User: The target is ribonuclease H from Actinomycetes, an enzyme that cleaves the RNA strand of RNA-DNA hybrids.

Target sequence: MSIVAAADGSSLRNPGPSGWAWYVDDEHWDAGGFATGTNNIGELTAVAELLAATAHLDEDLLILCDSRYVIDSLTSWLPGWKRRGWRKADGKPVKNAELMKRLDELMAGRRLRFEWVRGHAGHPLNERVDDLARAQARAWDLGQPIPGGPGWAGKRGADTGAETDDSEAPDALF

Starting minibinder: PELDLDEYDEDESEDEAYRRLYRRFRRAAREEGFGDREIREVVGLYLEEYYDPDLSSDEEIRAFRAFLRARRAQQ

The predicted pose of the binder on its target:
Amino acid sequence: MSIVAAADGSSLRNPGPSGWAWYVDDEHWDAGGFATGTNNIGELTAVAELLAATAHLDEDLLILCDSRYVIDSLTSWLPGWKRRGWRKADGKPVKNAELMKRLDELMAGRRLRFEWVRGHAGHPLNERVDDLARAQARAWDLGQPIPGGPGWAGKRGADTGAETDDSEAPDALF
Amino acid sequence: PELDLDEYDEDESEDEAYRRLYRRFRRAAREEGFGDREIREVVGLYLEEYYDPDLSSDEEIRAFRAFLRARRAQQ
Repeated sequence: MSIVAAADGSSLRNPGPSGWAWYVDDEHWDAGGFATGTNNIGELTAVAELLAATAHLDEDLLILCDSRYVIDSLTSWLPGWKRRGWRKADGKPVKNAELMKRLDELMAGRRLRFEWVRGHAGHPLNERVDDLARAQARAWDLGQPIPGGPGWAGKRGADTGAETDDSEAPDALF
Repeated sequence: PELDLDEYDEDESEDEAYRRLYRRFRRAAREEGFGDREIREVVGLYLEEYYDPDLSSDEEIRAFRAFLRARRAQQ
């Protein structure tokens, strides 16, 4: 059985106030934002947050995403970037390299698939995450943060040690 | 109401812009004589190793054609 989740990001002025969200159903979703980011940073952050929230699960995960660039980055290019030290052939750093490194770590050992969906075309999960991410971006633009969702409540997250320190660092390090 | 997408790239989704550029890359590779199977390879390699989203689409296409010609000269 596969968990089907959508992930999406939004940025008001790209770069600018940004939001991210992932959604499975009304009991399993989350959203957040930050003062400055891009649409790509939001979408990558949404995938990272989804992977972190579901790391305790043993099911296959299907991730719906409306960005071909994000899918290509994570499924096709990331291994080569890792082998080459996160630099492209022209010597420039890989775009969003710190977030890509975090995603590489989160994806390790996971049974994941990505499926592209057309944005704003009526897919229920994609429309829900789009709405959630945009709401976060607007809230951050107004300086009035709004709550996220319930996440995925892991019953046996008691072996939890350092997740508060490590899980908070990716947003601060980009 | 129809948005003026040609005036504001920010109103066009980044995914739409990326996919449009991808189609232009494929056309350019075909015009340079690459076969259908190799087109995916050369476009993917360019996107992985050279793509710079800060360049305009015209700059990207010119850079891609230069890449294709250099690659072909090495074969």

What site does the binder cover?

Advisor: It covers target helices carrying Arg68, Tyr69, Asp72, Trp77 and Arg84, together with Trp116 on a strand and loop residues such as Lys88, Ala89 and Lys95. The surface is largely aromatic and basic, and the binder meets it with two helices and a loop. All structures and outcomes here are computed, not measured.

User: What does Y50V/D52P/D54E do to the interaction?

Advisor: It is predicted to loosen it greatly, so the starting design remains the incumbent. There, binder Tyr50 rests on target Ala89, binder Asp52 grazes target Lys88, and binder Asp54 forms a salt bridge with target Lys95. The candidate has no reliable pose. Proline may distort the loop, but the mutations cannot be judged separately.

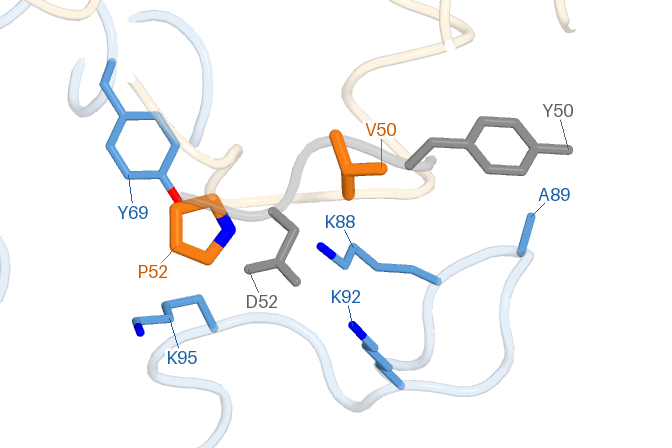
Y50V and D52P overlaid on the earlier pose near target Lys88, Ala89 and Lys95, with old side chains gray, new ones orange and target residues blue. These views use one predicted model apiece and draw its polar contacts as dashes; some don't hold up in repeat predictions, and the text doesn't count them.

User: Does E49V raise, lower or preserve binding?

Advisor: It lowers predicted binding sharply. Glu49, in the binder's second helix, pairs with target Arg84 and hydrogen-bonds to the backbone of target Ala89. With valine, no dependable pose emerges. Charge need not be the cause: valine is short, branches next to the backbone and suits helices poorly, so it may upset the local geometry.

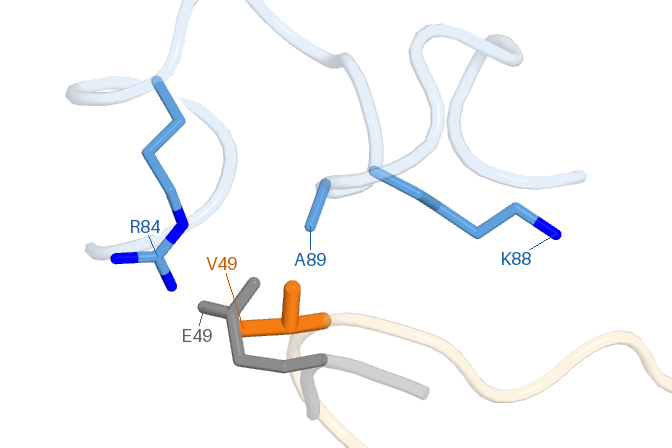
E49V with target Arg84, Lys88 and Ala89.

User: Does Y22R compromise binding relative to the incumbent?

Advisor: No, it is a predicted improvement, and this candidate becomes the incumbent. Tyr22, in the binder's first helix, makes no lasting contact with the target. Arginine forms a salt bridge with target Asp72, so its reach and positive charge probably account for the gain.

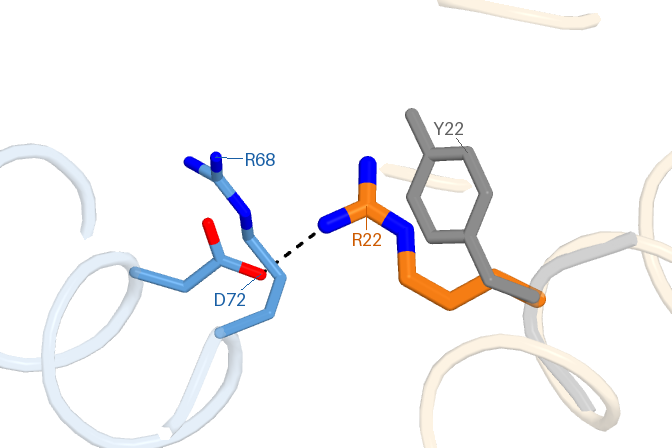
Y22R with target Arg68 and Asp72.

User: Would Y18E disrupt binding?

Advisor: Yes, modelled binding is severely disrupted. Binder Tyr18 lies against target Arg68 and Tyr69 and hydrogen-bonds to target Asp72. Glutamate bonds to the backbone of Arg68 and Tyr69 instead, and the pose shifts. Binder Asp15 and Arg19 lose hold of Arg68, while new contacts appear at target Gly119 and His120. These seem a poor trade for the ring and its bond to Asp72.

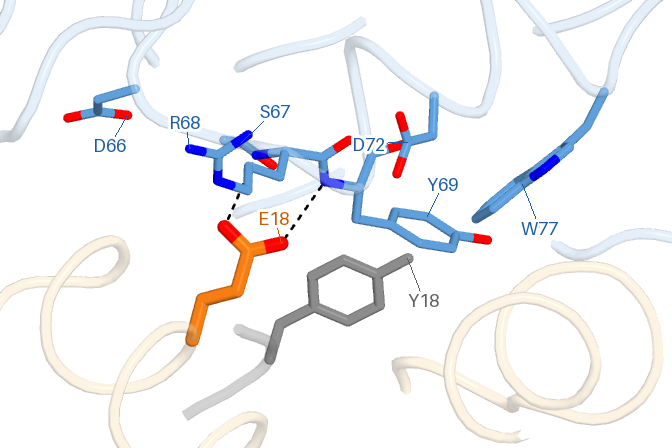
Y18E with target Ser67, Arg68, Tyr69 and Asp72.

User: Does Y50H sacrifice binding strength?

Advisor: No, predicted strength is about the same, and the incumbent stays. Binder Tyr50 sits against target Ala89, whereas histidine only brushes Ala89 and neighboring Lys88. That suggests the tyrosine's packing contributes little.

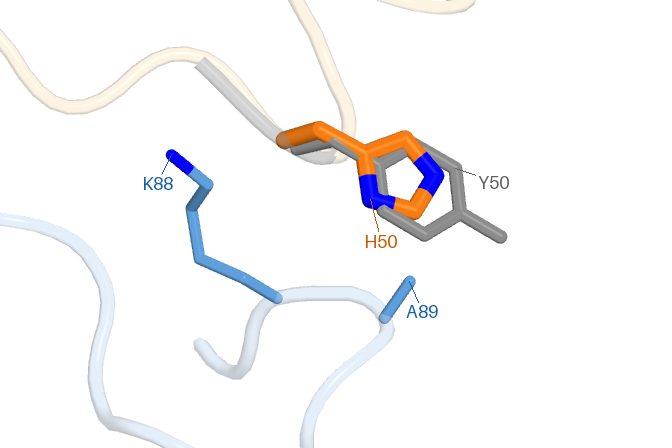
Y50H with target Lys88 and Ala89.

User: My colleague thinks R22L/E48R/E49K binds more poorly than the incumbent. Is that so?

Advisor: Yes, it is predicted to bind far more poorly, with no convincing pose. The mutations remove binder Arg22's partnership with target Asp72 and turn binder Glu48 and Glu49, both paired with target Arg84, into positive residues. Repulsion is plausible, though no single mutation can be blamed.

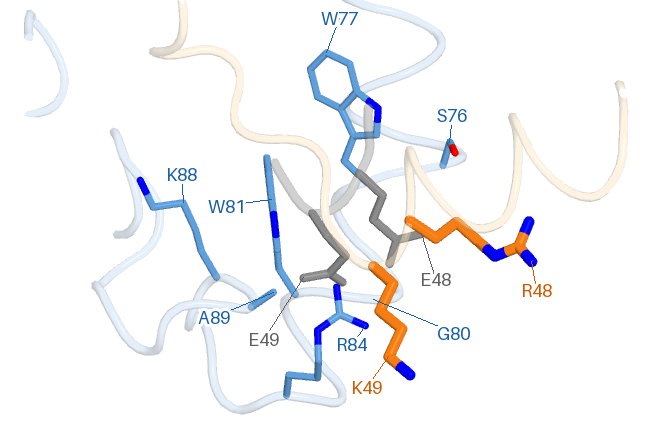
E48R and E49K with target Trp77, Trp81, Arg84 and Ala89.

User: What does L47R do to the interaction?

Advisor: It loosens the modelled interaction drastically. Leu47, in the binder's second helix, leans on target Trp77, and the arginine candidate finds no stable placement. A long, charged side chain may be hard to accommodate beside that ring on an already basic surface.

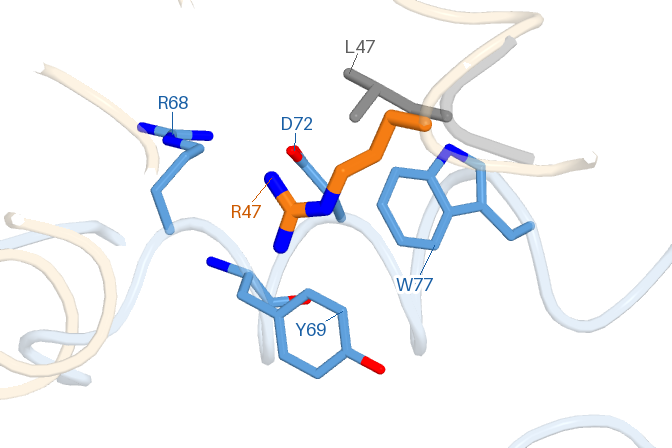
L47R overlaid on the earlier pose near target Arg68, Tyr69, Asp72 and Trp77.

User: Does E14K/E48D/Y51I raise, lower or preserve binding?

Advisor: It lowers expected binding heavily and leaves the pose uncertain. In the incumbent, binder Glu14 hydrogen-bonds to target Asn14 and Asn39, binder Glu48 touches target Trp77, Trp81 and Arg84, and binder Tyr51 lies on target Tyr69. The candidate reverses a charge, shortens an acid and removes a ring, and any of these could matter.

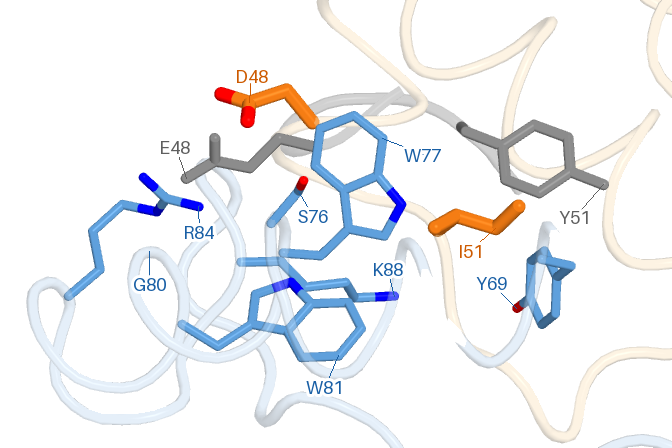
E48D and Y51I with target Tyr69, Trp77, Arg84 and Lys88.

User: Does R22Q/E48N/D54Q compromise binding?

Advisor: Yes, badly, according to the prediction, which yields no trustworthy pose. Binder Arg22, Glu48 and Asp54 form salt bridges with target Asp72, Arg84 and Lys95, respectively. Neutral amides can hydrogen-bond but cannot pair charges, so the combined loss is a likely explanation.

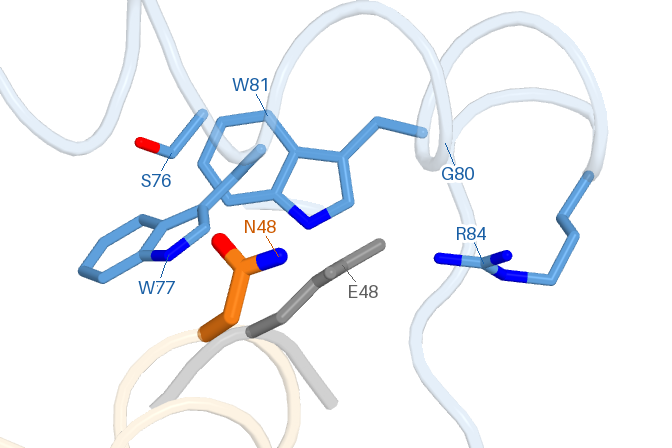
E48N overlaid on the earlier pose near target Trp77, Trp81 and Arg84.

User: Would D15N disrupt binding?

Advisor: Yes, predicted binding is weaker. Asp15, in the binder's first helix, hydrogen-bonds to target Trp116 and the backbone of target Arg68. Asparagine loses those bonds and engages the backbone of target Asp66, while the pose shifts and binder Glu12 meets target His120. The spot appears to prefer a carboxylate, whose oxygens can both accept hydrogen bonds.

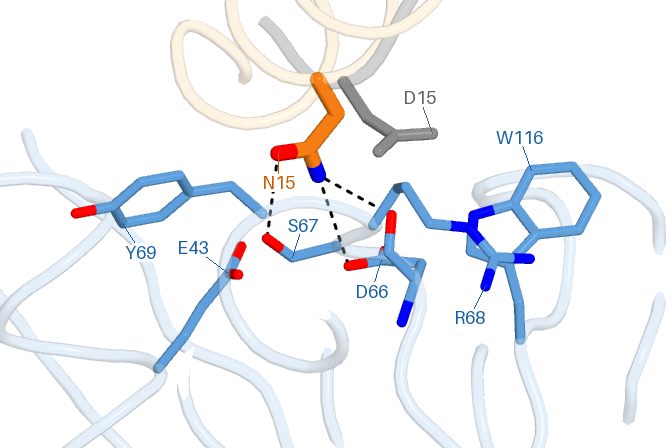
D15N with target Asp66, Ser67, Arg68 and Trp116.

User: Does Y18H sacrifice binding strength?

Advisor: Yes, much of the predicted strength goes, and no pose is credible. Histidine is aromatic, but it is smaller and more polar than binder Tyr18. It probably cannot both cover target Arg68 and Tyr69 and reach target Asp72.

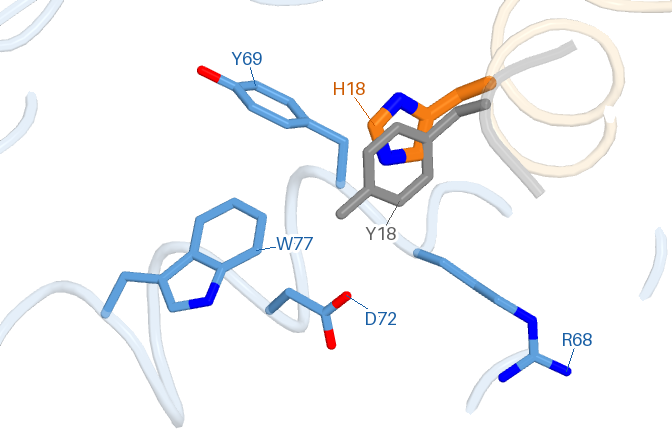
Y18H with target Arg68, Tyr69 and Asp72.

User: Is my colleague right that Y18F binds more poorly than the incumbent?

Advisor: Yes, it is predicted to be weaker, though less so than glutamate or histidine at this binder position. Phenylalanine keeps the packing on target Arg68 and Tyr69 but lacks the hydroxyl that bonds to target Asp72. Together, these candidates suggest that both the six-membered ring and its hydroxyl count.

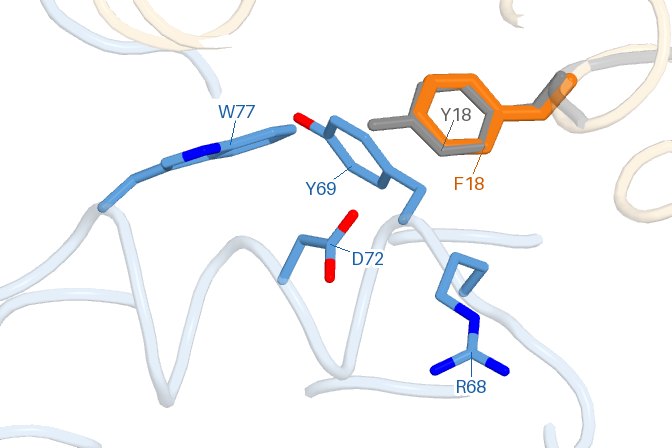
Y18F with target Arg68, Tyr69 and Asp72.

User: What does E49L do to the interaction?

Advisor: It tightens the predicted interaction and joins Y22R in the new incumbent. Binder Leu49 gives up glutamate's salt bridge and packs against target Arg84 instead, while keeping both the packing and the backbone-to-backbone hydrogen bond with target Ala89. The charge is thus dispensable. Leucine's greater reach and better fit in a helix may explain why it fares so differently from valine.

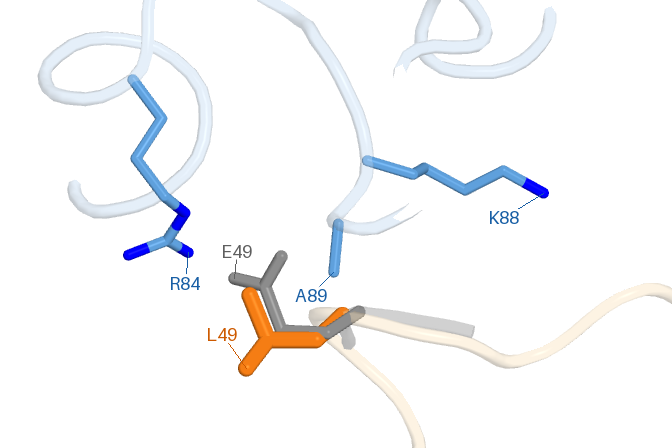
E49L with target Arg84, Lys88 and Ala89.

User: Does L47G raise, lower or preserve binding?

Advisor: It roughly preserves computed binding, so the incumbent stands. Without the leucine side chain, binder position 47 scarcely meets target Trp77. However, binder Tyr51 now settles against that ring, and binder Glu48 gains packing on target Gly80 and Arg84, which may compensate. The trouble with L47R therefore seems to lie in adding arginine more than in losing leucine.

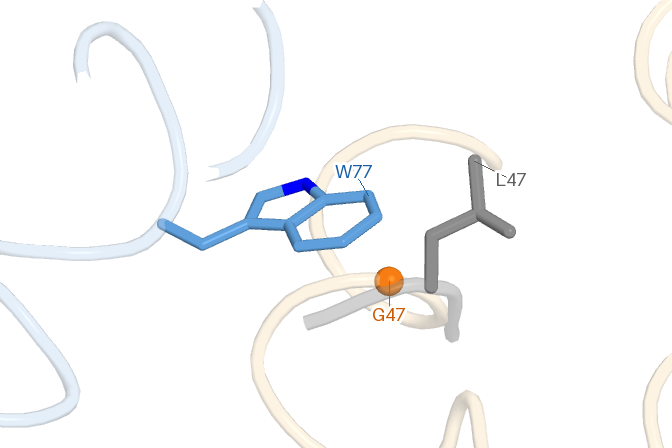
L47G with target Trp77.

User: Does D36E/G44R/L47G compromise binding?

Advisor: No, it improves predicted binding and becomes the incumbent. All of these mutations lie in the binder's second helix. Gly44 only skims target Trp77, whereas Arg44 hydrogen-bonds to the backbone of target Ser76. Gly47 again loses leucine's packing as binder Tyr51 gains contact with Trp77, and binder position 36 has no persistent contact before or after. Since L47G alone changes little, Arg44 is a plausible contributor, but its effect is not isolated.

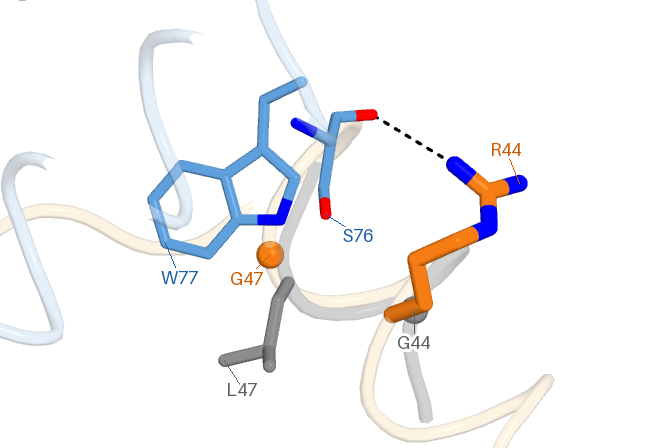
G44R and L47G with target Ser76 and Trp77.

User: Which design is best overall?

Advisor: The one carrying Y22R/D36E/G44R/L47G/E49L. It is predicted to bind far better than the starting design, with a confidently modelled interface.

Final sequence: PELDLDEYDEDESEDEAYRRLRRRFRRAAREEGFGEREIREVVRLYGELYYDPDLSSDEEIRAFRAFLRARRAQQ

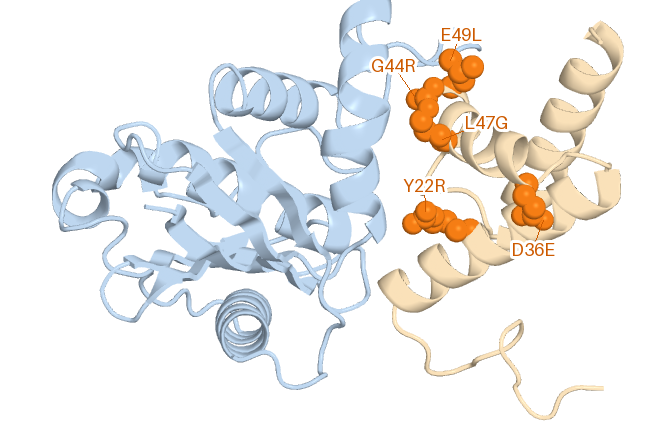
The final complex, with the target pale blue, the binder pale orange and side chains that differ from the start as orange spheres.

User: What does this target want from a binder?

Advisor: On the binder's first helix, the predictions favor tyrosine at 18, covering target Arg68 and Tyr69 and bonding to target Asp72. They also favor arginine at 22 to pair with that same acid, and aspartate at 15 to accept hydrogen bonds from target Trp116 and the Arg68 backbone.

On the second helix, they favor leucine at 49 against target Arg84 and Ala89 and, more tentatively, arginine at 44 reaching the target's Ser76 backbone. Binder position 47 tolerates leucine or glycine, and 50 tolerates tyrosine or histidine. Binder Glu14, Glu48, Tyr51 and Asp54 retain contacts and look worth keeping, although they are only ever mutated in combination.

The predictions argue against glutamate, histidine or phenylalanine at binder position 18, asparagine at 15, arginine at 47 and valine at 49, and against neutralizing or reversing several interface charges at once.